User: The target is a flavin reductase family protein from Hyphomicrobiales.

Target sequence: MNAPVVIPPAAVPVGRDLFKTVSSHWPSGVAVVTTAAGDGTLHGLTMSAVIALSLEPMQFLISVDKTSNTLPVLKEKRRFCINFLSSEQRDICMLFASKAADKFASVGHRLSDTGLPMIDGAVSCINCDVNSIIASGDHEIMIGDVRDMEHFGGEPLIHFKRSFHKARPA

Starting minibinder: GKKERLKEIYKPFSKGMNALFKRQDAVYERSGGKDTPEADRELAEIEAKIEELKEAFEEADRRQ

In silico complex, binder last:
């Protein structure tokens, strides 16, 4: 009887650089998640950590950095709108990746029935009510029950290998 | 007002970001989408410039 061959584990750097390399090879859409403070002040942040989580019930998941200025507003409002960006909205992506205080003065939008920004030119908008919040590592996961959705079409903005792309058929 | 102030600082931010995006596009086109040491270095340089531009925009916003 032959013992199985033991293959030693490959020497793999386990640092942050490898994590970033590996994670950047998972292509993603790009979204701006919007909400509003109690006084009506509009907030939003760019993220790619968006998952269509469940069909029954209809739910989306977002993952928010604990250091985000938008996180406290999201937790207070307990509502968010996911705006899937189009390939023409790279500048909007970078605007909402910044910590500028008021980003909506330069961004065309309309308000949802609950007062949340829906960004003009987005591929889709999904309005959610927060169901649950789960802390993990340096992020907080928010599961949102879908309140309503609109789909407008257009080419999606894709992030892959540190740059932006358009979708095309394989 | 506040809207005019943000528009004034946003315009150079947007212009600068679009120029950096064109540089990213060019790196992707030259490398054919391949991971090469040259492409990695160029993308890291562009990312550093993106961060600088974001910081300048945030500073301009705070000063207003």
């Amino acid at each position: 009887m032959n013992a199985p061959v033991v293959i030693p584990p490959a020497a793999v750097p386990v640092g942050r650089d490898l994590f970033k390399t590996v994670s950047s090879h998972w292509p993603s859409g790009v979204a701006v998640v919007t909400t509003a403070a109690g006084d009506g002040t509009l907030h939003g942040l760019t993220m790619s950590a968006v998952i269509a989580l469940s069909l029954e019930p209809m739910q989306f998941l977002i993952s928010v950095d604990k250091t985000s200025n938008t996180l406290p507003v999201l937790k207070e409002k307990r509502r968010f709108c996911i705006n899937f960006l189009s390939s023409e909205q790279r500048d909007i992506c970078m605007l909402f990746a910044s910590k500028a205080a008021d980003k909506f003065a330069s961004v065309g939008h309309r308000l949802s029935d609950t007062g949340l920004p829906m960004i003009d030119g987005a591929v889709s908008c999904i309005n959610c009510d927060v169901n649950s919040i789960i802390a993990s590592g340096d992020h907080e996961i928010m599961i949102g029950d879908v309140r309503d959705m609109e789909h407008f079409g257009g080419e999606p903005l894709i992030h892959f290998k540190r740059s932006f792309h358009k979708a095309r058929p394989a | 007002g506040k809207k005019e102030r943000l528009k004034e600082i946003y315009k150079p931010f947007s212009k600068g970001m679009n120029a950096l995006f064109k540089r990213q596009d060019a790196v992707y086109e030259r490398s054919g989408g391949k991971d090469t040491p040259e492409a990695d270095r160029e993308l890291a340089e562009i990312e550093a410039k993106i961060e600088e531009l974001k910081e300048a925009f945030e500073e301009a916003d705070r000063r207003q």

Advisor: All structures and binding effects described here are computed predictions, not laboratory measurements.

User: What happens on changing the binder's leucine 43 to phenylalanine?

Advisor: The predicted effect is positive. Leu43, in the second helix, only grazes the target's Lys161 and Arg162. The larger ring rests against Arg162, which also gains a salt bridge from the binder's Asp40. Aromatic rings pair well with arginine, which may explain the gain. This variant becomes the parent, the design that further substitutions build on and are compared with.

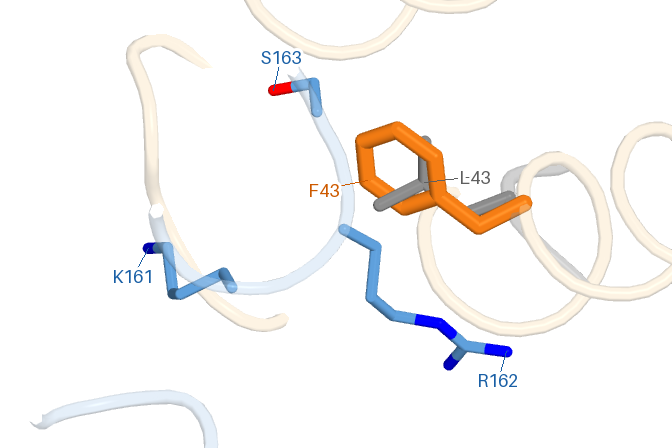
Leucine 43 to phenylalanine, with the old side chain gray, the new one orange, and target Lys161, Arg162 and Ser163 blue. In every panel, a dashed line is a polar contact in that particular model; the discussion ignores those that don't recur across predictions.

User: And phenylalanine 43 to tyrosine?

Advisor: Computed binding stays about level. Either ring lies against the target's Arg162, and the added hydroxyl finds no hydrogen bond across the interface. The parent keeps Phe43.

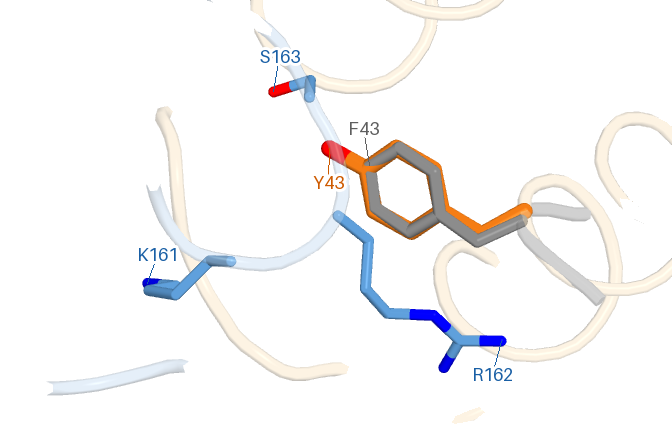
Phenylalanine 43 to tyrosine, near target Lys161, Arg162 and Ser163.

User: What about phenylalanine 21 to histidine, in the first helix?

Advisor: That is predicted to weaken binding, so Phe21 stays. Both rings touch the target's Arg90, Met94 and Phe164, but polar histidine probably suits this largely greasy patch less well. The binder's Leu6 also loses contact with target Ala105.

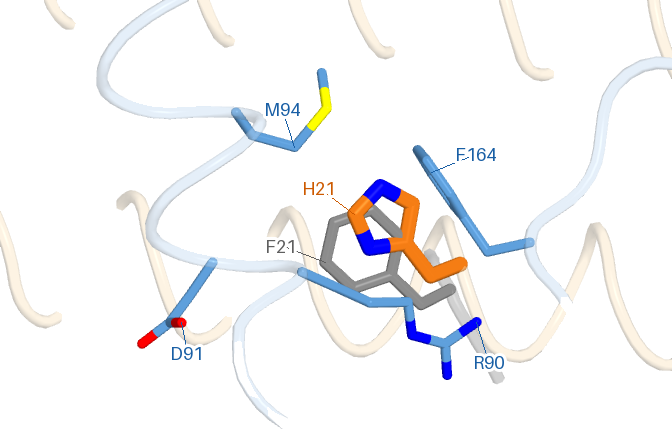
Phenylalanine 21 to histidine, with target Arg90, Asp91, Met94 and Phe164.

User: How does lysine 54 to arginine fare?

Advisor: It is about even by the score. Lys54, in the second helix, hydrogen bonds to the backbone of target Ala97, whereas arginine leans against Ser98. The trade seems to cost little, and the parent is unchanged.

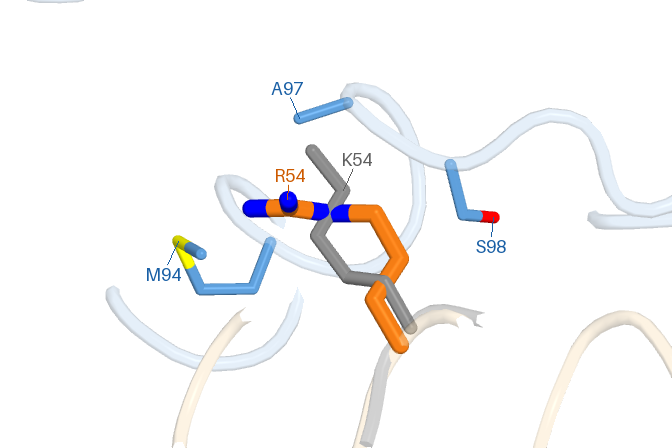
Lysine 54 to arginine, beside target Met94, Ala97 and Ser98.

User: Suppose we combine lysine 7 to arginine with phenylalanine 43 to leucine?

Advisor: Computed binding goes down, and neither is kept. Arg7, in the first helix, turns a glancing contact into a hydrogen bond with the backbone of target Ala105. Leu43, however, gives up the ring's contact with target Arg162, and the binder's Asp40 loses its salt bridge there. That reverses the earlier gain, making position 43 the likelier cause.

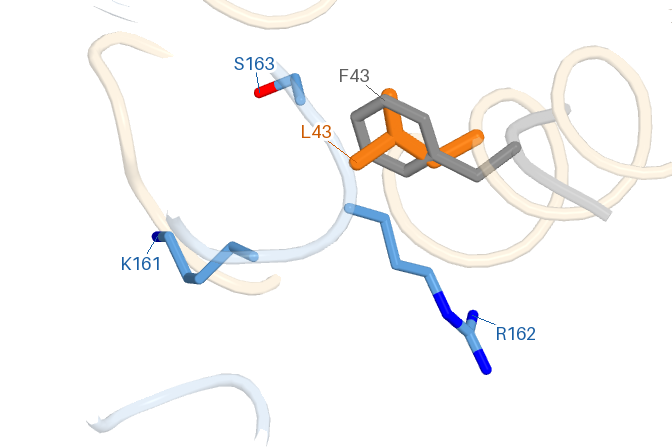
Phenylalanine 43 to leucine, near target Lys161, Arg162 and Ser163.

User: What does tyrosine 10 to phenylalanine do?

Advisor: The predicted effect is neutral. This first-helix ring loses its hydrogen bond to target Asp91 but still sits against Leu95 and Ser106, suggesting that the hydroxyl adds little. The parent retains Tyr10.

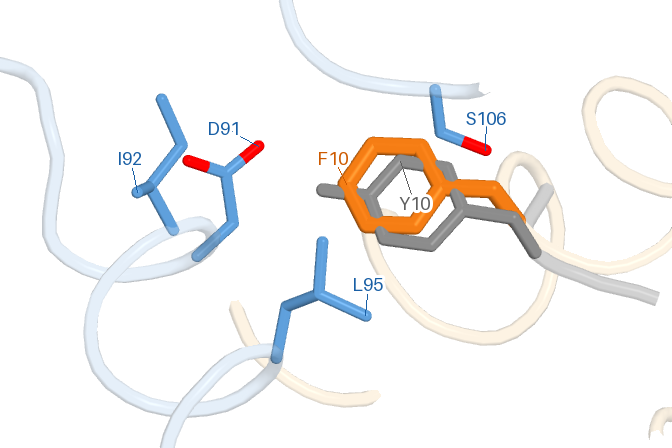
Tyrosine 10 to phenylalanine, with target Asp91, Ile92, Leu95 and Ser106.

User: How about phenylalanine 21 to methionine plus tyrosine 28 to phenylalanine?

Advisor: The pair is expected to hurt and is dropped. Met21 keeps the contacts with target Arg90, Met94 and Phe164, adding a backbone hydrogen bond to Arg90. Phe28, further along the helix, touches target Phe160 and Lys161 as well as His165. Yet the binder's Ser14 loses its hydrogen bond to target Asp91, and its Glu58 loses a contact with Ser98. Neither substitution can be singled out.

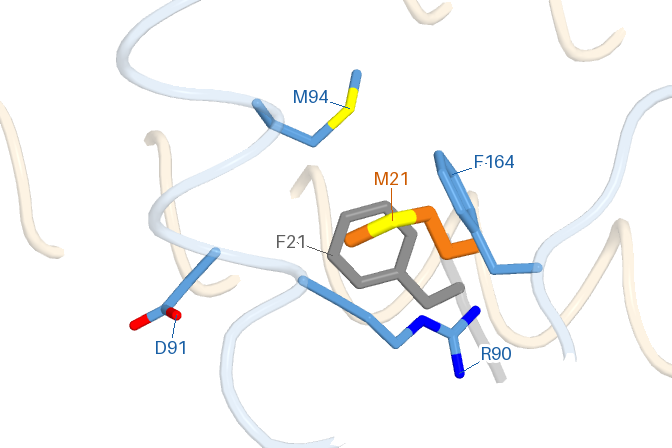
Phenylalanine 21 to methionine, with target Arg90, Asp91, Met94 and Phe164.

User: And lysine 7 to glutamate?

Advisor: Computed binding hardly moves, so Lys7 remains. Both side chains merely brush the target's Ala105 and Ser106, which is probably why reversing the charge matters so little.

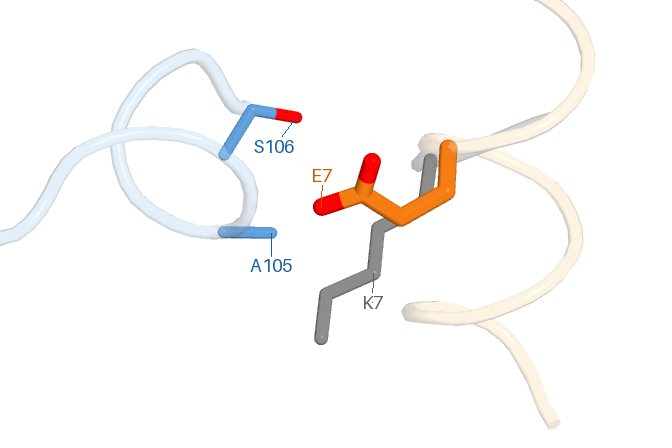
Lysine 7 to glutamate, beside target Ala105 and Ser106.

User: What comes of isoleucine 50 to tryptophan?

Advisor: It is on a par with the parent by the score and is not adopted. Tryptophan reaches from the second helix to lie against target Met94, which isoleucine scarcely meets. Meanwhile, the binder's Tyr10 and Ser14 lose their hydrogen bonds to target Asp91, so gains and losses may cancel.

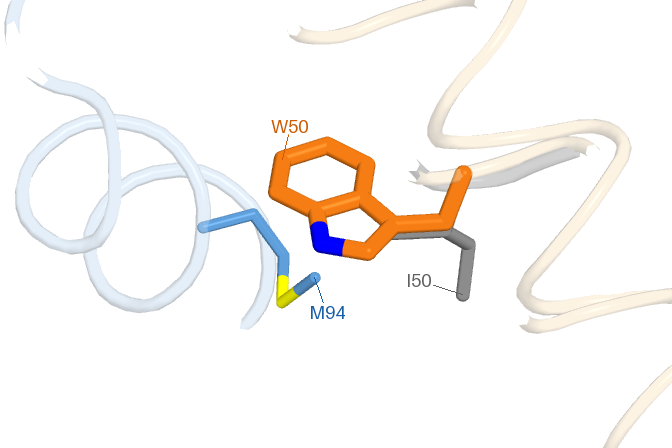
Isoleucine 50 to tryptophan, beside target Met94.

User: What if we pair glutamine 24 to phenylalanine with aspartate 35 to glutamate?

Advisor: The predicted effect is strongly negative, and the parent stands. Gln24, in the first helix, hydrogen bonds to the backbone of target Arg162. Phenylalanine's ring cannot, and instead meets Ser163 and His165. In the binder's loop, Glu35 preserves aspartate's hydrogen bond to target His25 and salt bridge to Lys161. Elsewhere, the binder's Glu47 and Lys54 lose their bonds to target Arg162 and Ala97. The contacts point toward position 24, without isolating it.

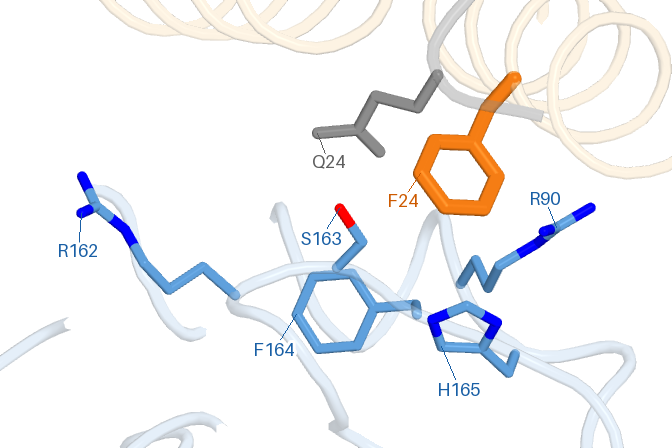
Glutamine 24 to phenylalanine, with target Arg90, Arg162, Ser163, Phe164 and His165.

User: And phenylalanine 21 to leucine together with lysine 54 to methionine?

Advisor: This variant is superior by the score and becomes the parent. Leu21 still touches target Arg90 and Phe164 but leaves Met94. The binder's Met54 trades lysine's backbone hydrogen bond for contact with target Met94, Ala97 and Ser98. The two nonpolar side chains may fit this surface better together, despite the binder's Tyr10 and Ser14 losing their hydrogen bonds to target Asp91.

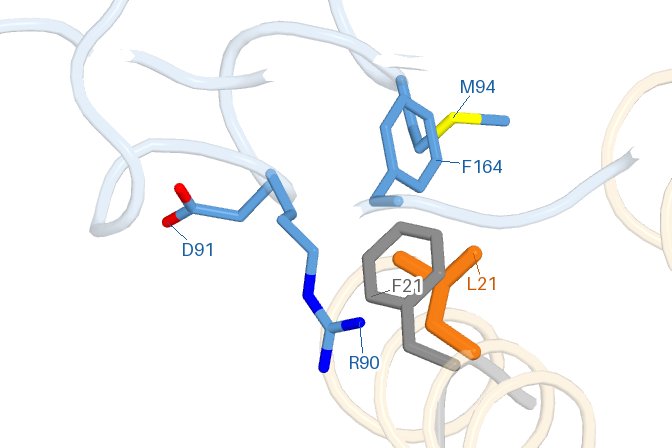
Phenylalanine 21 to leucine, with target Arg90, Asp91, Met94 and Phe164.

User: What about lysine 3 to arginine with methionine 54 to lysine?

Advisor: Little change in binding is predicted, and neither carries forward. Arg3, near the binder's start, keeps lysine's contact with target Ala105 and adds a salt bridge to Asp102. Lys54 regains its hydrogen bond to target Ala97 but gives up Met94 and Ser98. Either the effects offset each other or both are small.

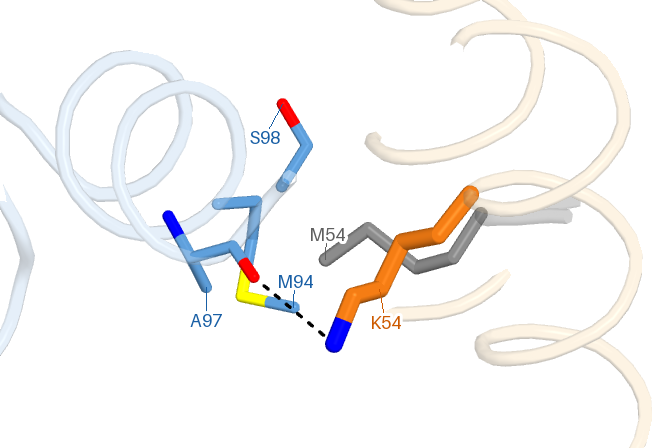
Methionine 54 to lysine, beside target Met94, Ala97 and Ser98.

User: How do phenylalanine 13 to methionine and aspartate 35 to glutamine do together?

Advisor: Computed binding goes down sharply, so both are discarded. In the parent, Phe13 in the first helix covers target Met94 and Leu95, while Asp35 bonds to target His25 and Lys161. The variant cannot be placed reliably on the target, so its contacts are unknown. Losing the ring, the charge or both could be responsible.

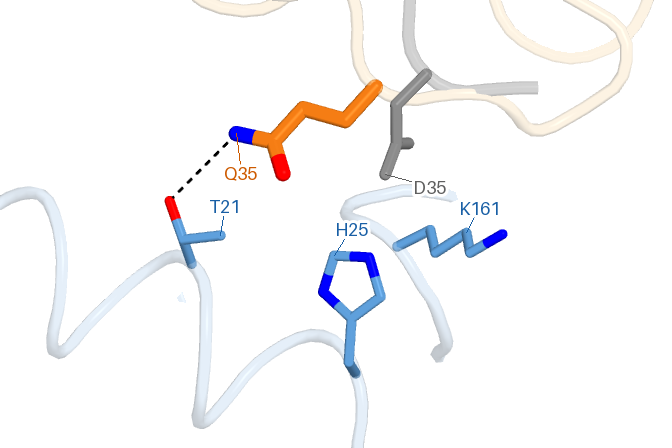
Aspartate 35 to glutamine, with target Thr21, His25 and Lys161.

User: And aspartate 35 to glutamate alone?

Advisor: The predicted effect is negligible, and Asp35 stays. The longer acid keeps the hydrogen bond to target His25 but loses the salt bridge to Lys161. Although the parent has since changed, this tolerance suggests that Phe24 drove the large drop when the two were paired.

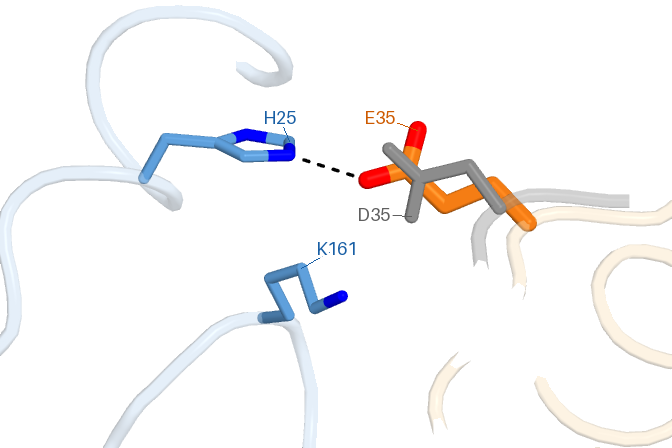
Aspartate 35 to glutamate, beside target His25 and Lys161.

User: What happens with lysine 22 to aspartate?

Advisor: It is predicted to strengthen binding, giving a new parent. Lys22, in the first helix, puts a positive charge at the edge of target Arg90. Aspartate forms a salt bridge there, plausibly turning repulsion into attraction. The binder's Tyr10 and Ser14 also recover their hydrogen bonds to target Asp91, though its Asp35 lets go of His25 and its Met54 of Met94.

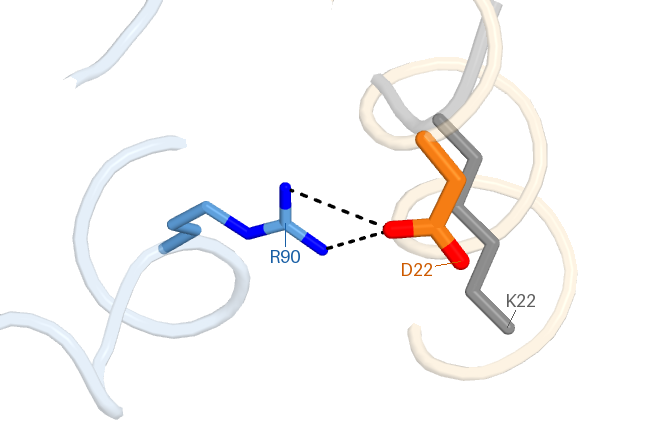
Lysine 22 to aspartate, beside target Arg90.

User: What about tyrosine 10 to phenylalanine plus aspartate 61 to threonine?

Advisor: Together they are expected to help, and both join the parent. Phe10 replaces the hydrogen bond to target Asp91 with simple contact, keeping Leu95 and Ser106. Thr61, late in the second helix, retains aspartate's contact with target Ala100 and hydrogen bond to the Ala101 backbone, and also nestles against Ala101. The binder's Lys2 gains a salt bridge to target Asp102, and its Leu6 a backbone hydrogen bond to Ser106. Phe10 alone was neutral in an earlier parent, hinting that uncharged threonine suits these alanines, but Thr61 is never tested alone.

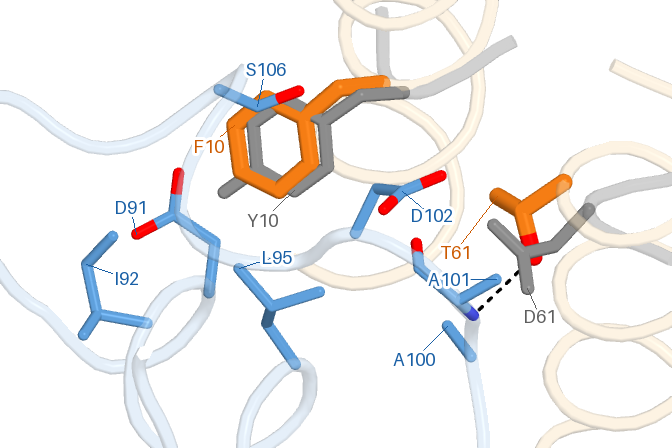
Tyrosine 10 to phenylalanine and aspartate 61 to threonine, with target Asp91, Ile92, Leu95, Ala100, Ala101, Asp102 and Ser106.

User: And lysine 2 to arginine?

Advisor: Computed binding holds steady. Either positive side chain forms the salt bridge to target Asp102, so the parent keeps Lys2.

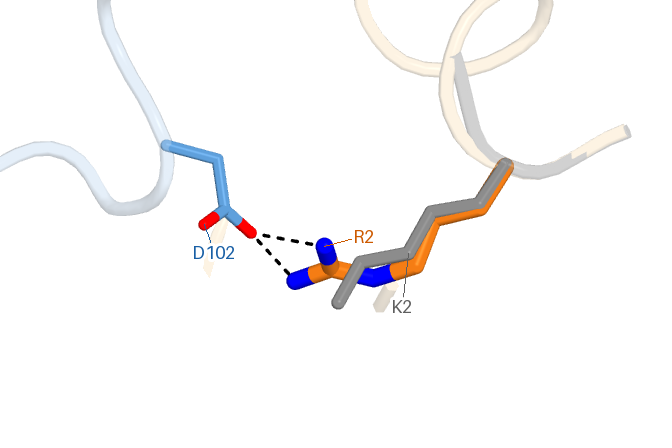
Lysine 2 to arginine, beside target Asp102.

User: Which design comes out best overall?

Advisor: The current parent, which carries Phe10, Leu21, Asp22, Phe43, Met54 and Thr61. It is far superior to the starting design by the score, and its interface is predicted with confidence.

Final sequence: GKKERLKEIFKPFSKGMNALLDRQDAVYERSGGKDTPEADREFAEIEAKIEELMEAFEEATRRQ

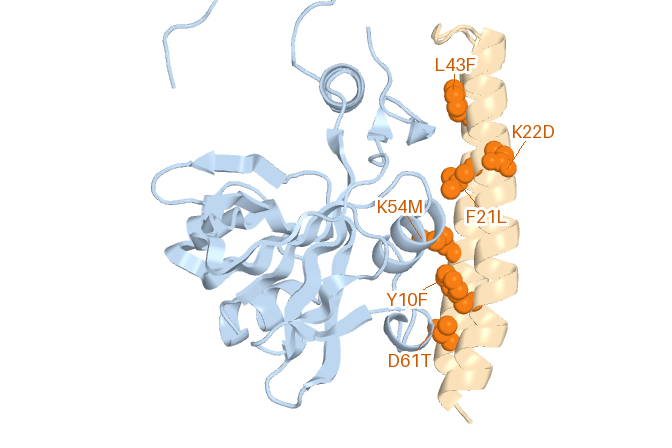
The final complex, with the target pale blue, the binder pale orange, and side chains that differ from the start as orange spheres.

User: What does this target want from a binder?

Advisor: The predictions favor a nonpolar center edged with complementary charges. The binder's Phe10, Phe13, Met17, Met54 and Phe57 cover the target surface around Met94 and Leu95, with Leu21 against Phe164. Target Arg90 suits acids at binder positions 22 and 25. Target Arg162 suits an aromatic ring at 43, acids at 40 and 47, and a hydrogen bond to its backbone from Gln24. Either acid serves at binder position 35, near target Lys161, and either lysine or arginine at 2, facing Asp102. The binder's Glu58 and Thr61 bond to the backbone of the target loop at Lys99 and Ala101.

The predictions disfavor histidine at binder position 21, lysine at 22 and leucine at 43. From paired substitutions, and so less certainly, they also warn against phenylalanine at 24, combining Met21 with Phe28, and removing both the ring at 13 and the charge at 35.